Client: My target is a YfcL family protein from Ferrimonas, and my binder is a nanobody.

Target sequence: MLEQIEQQANQWMTEMVEQGSDDQVFASGYLQGHLALSLSTLEESGGELLSCLAQDMLVRLDEASSELAPEDLALVHNAWQQLLSRLQQH

Starting nanobody sequence: QVQLQESGGGLVQPGGSLRLSCAASGFISGIIFMYWVRQAPEKGLEWVSTINSDGSRIYYKDSVKGRFTVSRDNAKNTLYLQMNSLKPEDAAQYYCAAYALEDGTVYLYRGQGTQVTVSS

Here is the predicted structure of the unmutated complex.
Amino acid sequence: MLEQIEQQANQWMTEMVEQGSDDQVFASGYLQGHLALSLSTLEESGGELLSCLAQDMLVRLDEASSELAPEDLALVHNAWQQLLSRLQQH
Amino acid sequence: QVQLQESGGGLVQPGGSLRLSCAASGFISGIIFMYWVRQAPEKGLEWVSTINSDGSRIYYKDSVKGRFTVSRDNAKNTLYLQMNSLKPEDAAQYYCAAYALEDGTVYLYRGQGTQVTVSS
């Protein structure tokens, strides 16, 4: 489960970097950095990993609302929806 | 294929300053995104700051905003973290991290870390 999530996230980020604009590169990198930290923490907690990841990412993105400019926050939210949808299909 | 080496940590008094460096080597042409994270003994890894490749997007965790400044010298492939007004809660092992595209795959690299100690 953890390995599959990491593999899918890395592949998704690769696609964003190869095909995307500077905005998509930024949003995917920012999101992926926080995802990696979240997965590192959740590995110790147990439970349903994807569900716990989704809840933790909501908290992290809420914190981002005060840290990022509005346009970049919107890009990150959109990136998370794309990645989460991809992770839920596998 | 990318190596990251942090330096510049040390012991400082509260209110003091340190400048951390993260030198990148190896297949550095593939680096697309860099950031600083830290780990204190009683906490997990904590995001500190993010910078994109051309420096046009720089963001900080609220608790360090106004005290820390990240910068990037692409000619030297070096990421910097200037830390001012240091507090005991800033004491941690600091790591730089990078995503790099190599042979059609994105990889995450992290350095060995450098220790920042804040004590009177």

Which site does it address?

Consultant: A mostly helical surface, spanning roughly target Asn10 to Thr41 and Ser66 to Leu75. Numbering is sequential along each chain, not by an antibody scheme. All structures and binding effects here are a prediction model's presumably reasonable guesses, not measurements.

Client: Does the binder replacement p.Phe33Trp bring about stronger binding than the starting design shows?

Consultant: No, predicted binding weakens greatly. In CDR1, binder Phe33 rests against target Phe26, Gly29 and Tyr30. With tryptophan, the nanobody has no reliable placement, perhaps because the larger ring cannot fit so close to the helix. The starting design remains the reference, meaning the best design so far, on which each new variant is built.

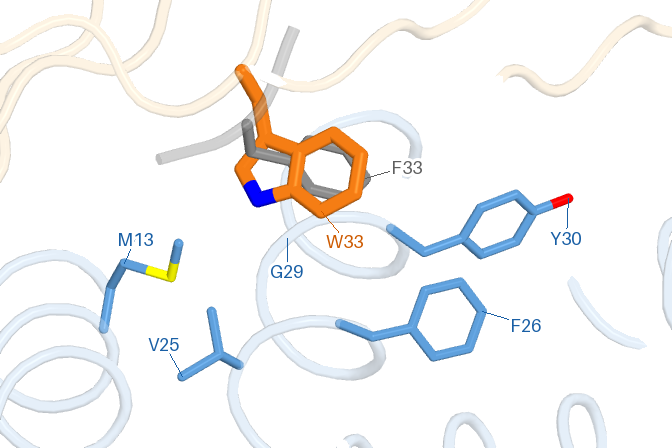
Close-up of p.Phe33Trp, with the old side chain gray, the new one orange, and target Met13, Val25, Phe26, Gly29 and Tyr30 blue. These views use one predicted model apiece and draw its polar contacts as dashes; the text goes by what most predictions agree on, which may be fewer bonds.

Client: Does p.Val106Asn make the association less stable?

Consultant: Yes, the modelled association is far less stable. Binder Val106, in CDR3, lies against target Met13 and Thr14, and its backbone hydrogen-bonds to Thr14. Asparagine yields no convincing complex. It is similar in size, but its polar amide is probably a poor partner for the nonpolar methionine.

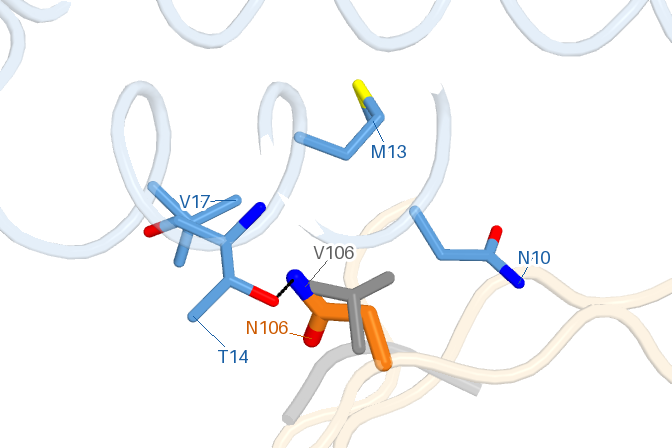
The p.Val106Asn replacement beside target Asn10, Met13, Thr14 and Val17.

Client: In your view, is p.Tyr99Gln a gain or a loss for binding?

Consultant: A predicted gain, and it becomes the reference. Binder Tyr99, in CDR3, touches target Met13 and Gln32 and hydrogen-bonds to the Gln32 backbone. Glutamine instead settles against target Gly29, hydrogen-bonding to its backbone and to Gln32, while binder Val106 gains contact with target Val17. Glycine leaves the helix backbone accessible, which plausibly suits a slim amide that can both donate and accept hydrogen bonds.

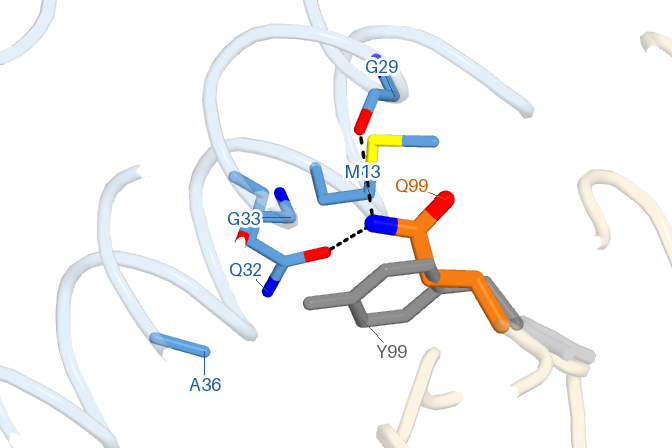
The p.Tyr99Gln replacement beside target Met13, Gly29, Gln32, Gly33 and Ala36.

Client: Would leaving p.Val106Leu out of the panel mean missing a better binder?

Consultant: No, drop it; expected binding declines sharply. Binder Val106 now nestles among target Met13, Thr14 and Val17, whereas leucine gives no dependable bound structure. Being hydrophobic is apparently not enough, and valine's short, branched shape may matter too.

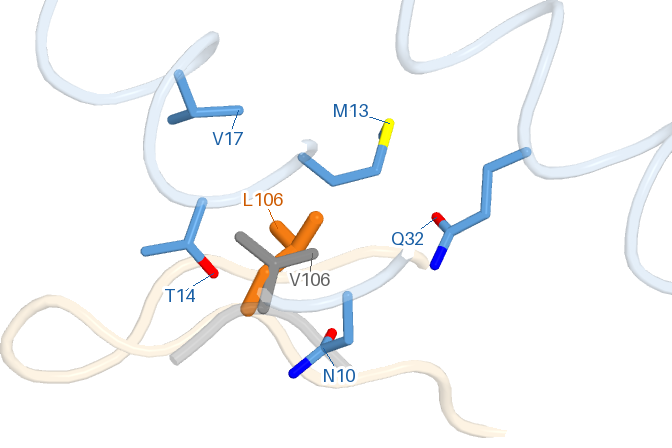
The p.Val106Leu replacement beside target Asn10, Met13, Thr14, Val17 and Gln32.

Client: Judge p.Phe33Trp with binder Gln99 in place: does binding drop?

Consultant: Yes, it drops steeply in the prediction. Phenylalanine still meets target Phe26, Gly29 and Tyr30, and tryptophan again leaves the docking uncertain. The change in CDR3 does not seem to make room for extra bulk here.

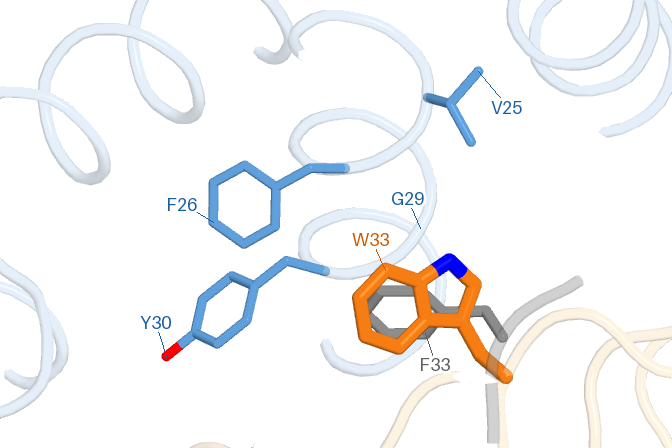
The p.Phe33Trp replacement beside target Val25, Phe26, Gly29 and Tyr30.

Client: How does p.Gln99Asp alter recognition of the target?

Consultant: Predicted recognition worsens severely. Binder Gln99 hydrogen-bonds to target Gly29 and Gln32, but aspartate gives no trustworthy arrangement. Its side chain is shorter, charged and unable to donate a hydrogen bond, so it may shed water without finding compensating partners.

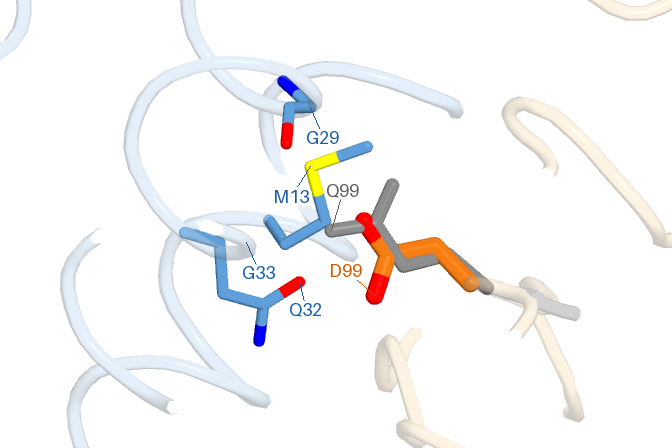
The p.Gln99Asp variant laid onto the earlier design's pose, with target Met13, Gly29, Gln32 and Gly33.

Client: Does p.Gln99Met give stronger binding than the reference?

Consultant: No, computed binding weakens. Methionine lies against target Gly29 and Gln32 without glutamine's hydrogen bonds, and binder Val106 loses target Val17. Since the two side chains have similar reach, I infer that length preserves the fit while the amide adds something more.

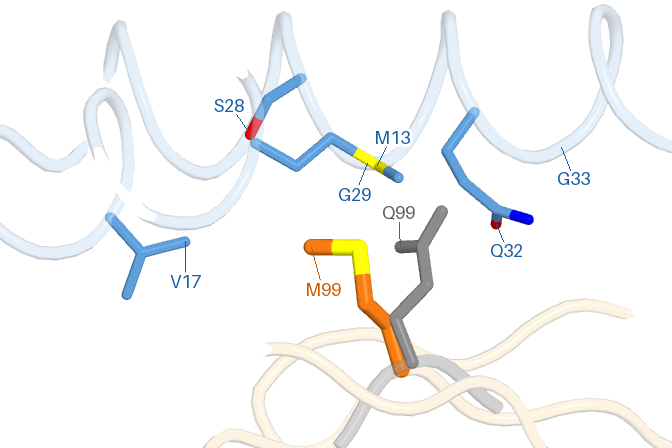
The p.Gln99Met replacement beside target Met13, Val17, Ser28, Gly29, Gln32 and Gly33.

Client: Does p.Phe33Asp make the association less stable?

Consultant: No, the association is predicted to become more stable, so the reference now carries Asp33 along with Gln99. Where the ring presses on target Phe26, Gly29 and Tyr30, aspartate only grazes those residues and Val25. Binder Tyr35 also loses its packing against target Gly33. These contacts do not explain the gain. Relief of crowding would fit the tryptophan results, but that is conjecture.

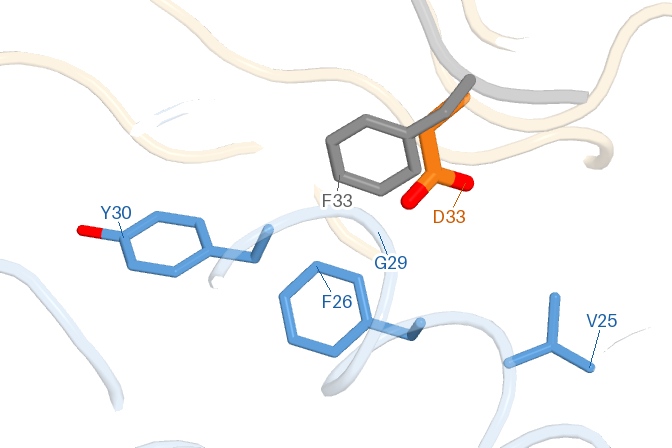
The p.Phe33Asp replacement beside target Val25, Phe26, Gly29 and Tyr30.

Client: Would you call p.Val106Trp a gain or a loss?

Consultant: Seemingly a loss, as modelled. Tryptophan keeps the backbone hydrogen bond to target Thr14 and still touches Thr14 and Val17, but gives up Met13. Elsewhere, binder Asn52 meets target Phe26 and binder Leu108 meets target Gln32, while binder Ile32 parts from target Val17. The interface appears to adjust around the large ring without matching valine's fit.

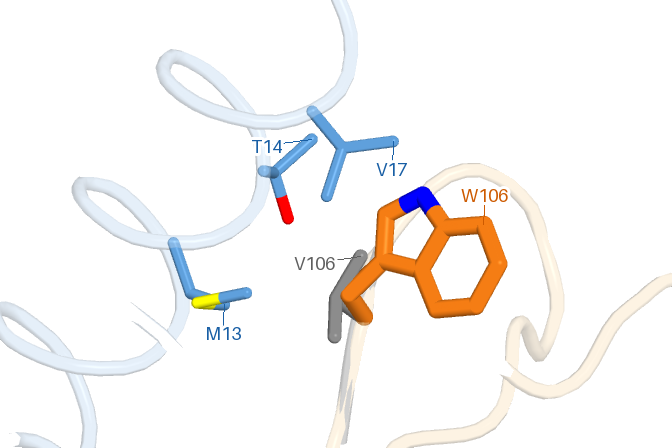
The p.Val106Trp replacement beside target Met13, Thr14 and Val17.

Client: If I omit p.Tyr35Lys, do I miss a better binder?

Consultant: No, predicted binding declines greatly. In the reference, Tyr35 of CDR1 hydrogen-bonds to the backbone of target Gly29. With lysine, no credible complex emerges. A positive charge may be hard to accommodate against this uncharged patch of helix.

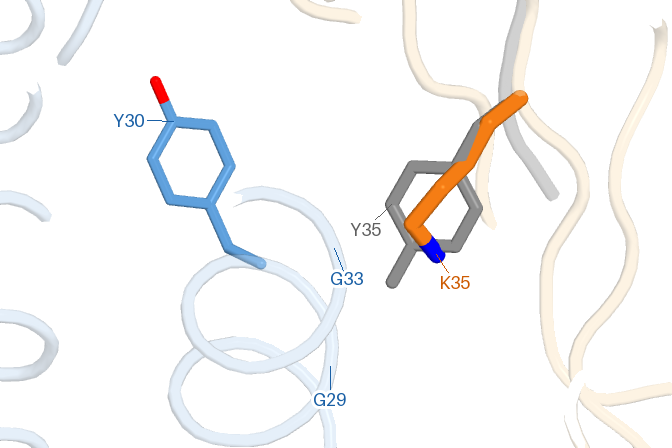
The p.Tyr35Lys replacement beside target Gly29, Tyr30 and Gly33.

Client: Judge p.Ile32Tyr: does binding drop?

Consultant: Yes, modelled binding drops a long way. Binder Ile32, in CDR1, leans on target Val17, and so does tyrosine, so the contacts leave the loss unexplained. A long aromatic side chain with a polar tip might simply fit less well than a compact aliphatic one.

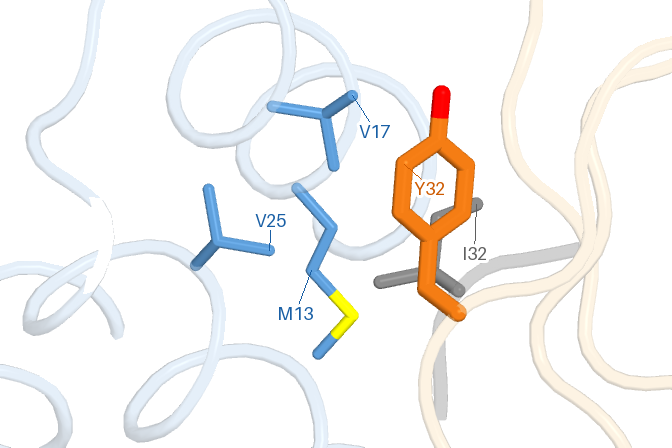
The p.Ile32Tyr replacement beside target Met13, Val17 and Val25.

Client: How does p.Arg57Ser alter recognition?

Consultant: It is predicted to become much worse. Binder Arg57, in CDR2, forms salt bridges with target Asp23 and Asp72 and lies against Phe26. Serine instead hydrogen-bonds to target Asp22, and the nanobody shifts. Binder Tyr35 loses its bond to target Gly29, and framework Val37 and Trp47 lose target Leu37 and His34, respectively. Trp47 picks up target Phe26 and Leu68, while binder Glu46 approaches the likewise negative target Glu67. This suggests that arginine anchors the whole orientation.

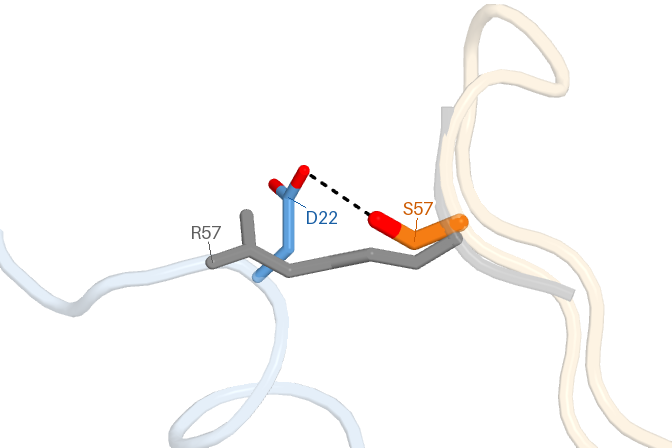
The p.Arg57Ser replacement near target Asp22, with the old binder laid onto the new pose.

Client: Does p.Gln99Ala strengthen binding relative to the reference?

Consultant: No, expected binding is far weaker. A methyl group cannot reproduce glutamine's hydrogen bonds to target Gly29 and Gln32, and the nanobody finds no well-defined position. Glutamine's advantage over tyrosine is therefore unlikely to come from smaller size alone.

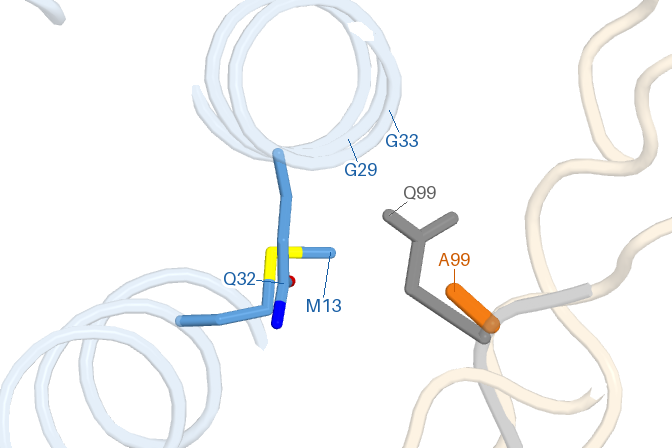
The p.Gln99Ala replacement beside target Met13, Gly29, Gln32 and Gly33.

Client: Does p.Gly104Arg destabilise the association?

Consultant: Yes, greatly, according to the prediction. Binder Gly104, in CDR3, only skims target Thr14 and Glu18. Arginine does no more, forming no salt bridge with the glutamate. Binder Leu101 gains target Val17, but binder Tyr35 loses its bond to target Gly29, and binder Thr50 and Arg57 lose packing against target Tyr30 and Asp72, respectively. The loop may need glycine's flexibility to seat the rest of the interface.

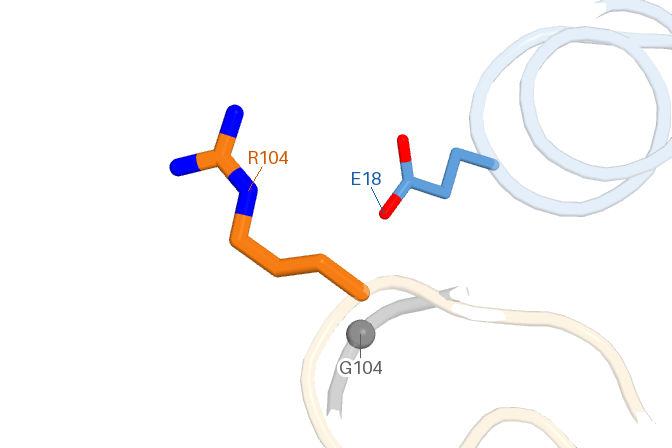
The p.Gly104Arg replacement near target Glu18.

Client: Is p.Tyr107Phe a gain or a loss, as you see it?

Consultant: A large predicted loss. Binder Tyr107, in CDR3, just brushes target Asn10, and phenylalanine makes no consistent contact. So small a difference hardly accounts for the outcome. The missing hydroxyl might help hold the loop in shape, though that is speculative.

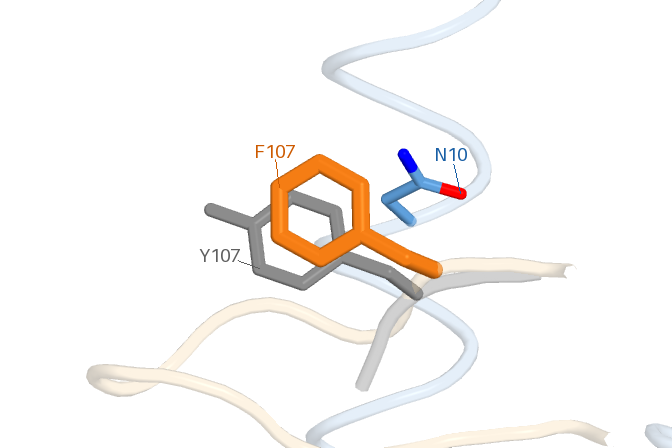
The p.Tyr107Phe replacement near target Asn10.

Client: Would a panel without p.Arg57Met be missing a better binder?

Consultant: No, computed binding declines heavily. Methionine touches target Asp22, and the salt bridges to Asp23 and Asp72 vanish. The nanobody shifts, gaining and losing the same contacts elsewhere as with serine. Since a long nonpolar side chain also fails to hold it in place, arginine's charged head is probably what this acidic spot needs.

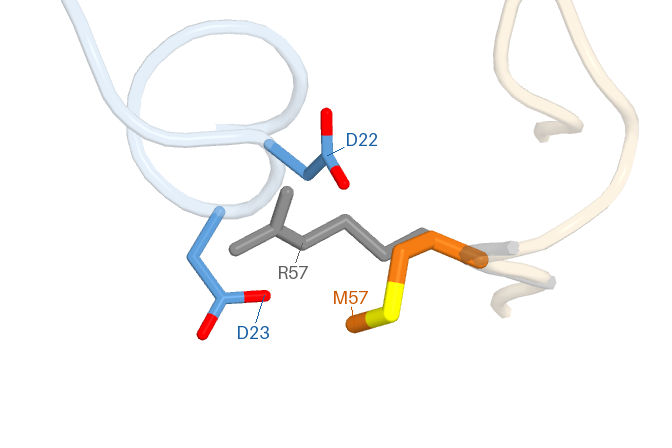
The p.Arg57Met replacement near target Asp22 and Asp23, with the old binder laid onto the new pose.

Client: Judge p.Tyr35Glu: does binding drop?

Consultant: No, predicted binding holds about steady, and the reference keeps tyrosine. Glutamate loses the backbone hydrogen bond to target Gly29 and scarcely reaches that residue. Binder Asp33 gains a hydrogen bond to the backbone of target Tyr30, while binder Gln99 loses its bond to target Gln32. These changes may roughly cancel. The ring thus seems dispensable, and lysine's trouble may lie in its positive charge or its shape.

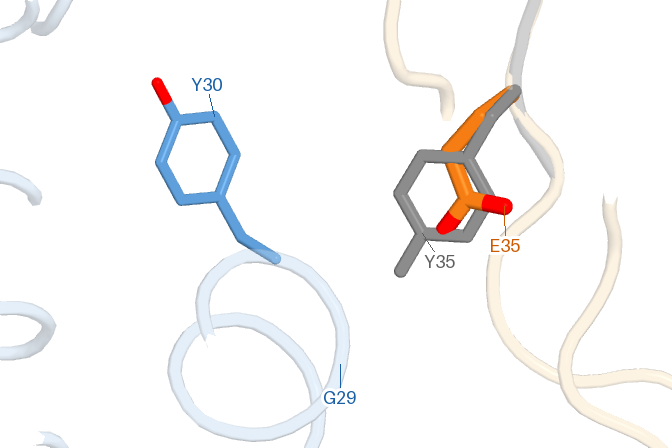
The p.Tyr35Glu replacement beside target Gly29 and Tyr30.

Client: Which variant ranks highest overall?

Consultant: It is p.Phe33Asp + p.Tyr99Gln, predicted to bind far better than the starting design, with a confidently modelled interface.

Its sequence: QVQLQESGGGLVQPGGSLRLSCAASGFISGIIDMYWVRQAPEKGLEWVSTINSDGSRIYYKDSVKGRFTVSRDNAKNTLYLQMNSLKPEDAAQYYCAAQALEDGTVYLYRGQGTQVTVSS

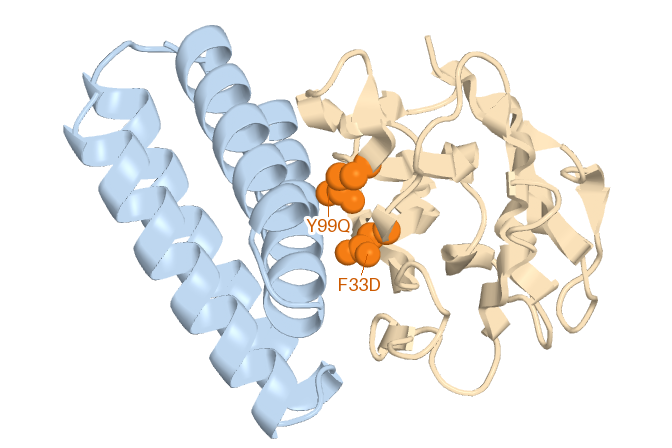
The whole final complex, with the target pale blue, the binder pale orange, and the side chains from p.Phe33Asp + p.Tyr99Gln as orange spheres.

Client: What does this target want from a binder?

Consultant: The predictions favor arginine at binder position 57, bridging target Asp23 and Asp72, and glutamine at 99, with the reach and neutral amide to hydrogen-bond to target Gly29 and Gln32. They favor compact, branched hydrophobic residues, binder Val106 and Ile32, on the patch around target Met13 and Val17. At binder position 33, aspartate outranks the aromatic rings, though whether size or charge is responsible remains open. Position 35 accepts tyrosine or glutamate.

Other contacts persist but are untested by replacement. Framework Val37 and Leu45 cover target Leu37, binder Trp47 and Thr50 meet target Tyr30, and binder Tyr59 and Asp62 hydrogen-bond along the target stretch from Ser66 to Asp72.

On the binder, the predictions argue against tryptophan at 33, tyrosine at 32, lysine at 35 and removing the charge at 57. They also disfavor short or nonpolar side chains at 99, and polar or larger ones at 106. Gly104 and Tyr107 are best kept, even though both make only glancing contact with the target.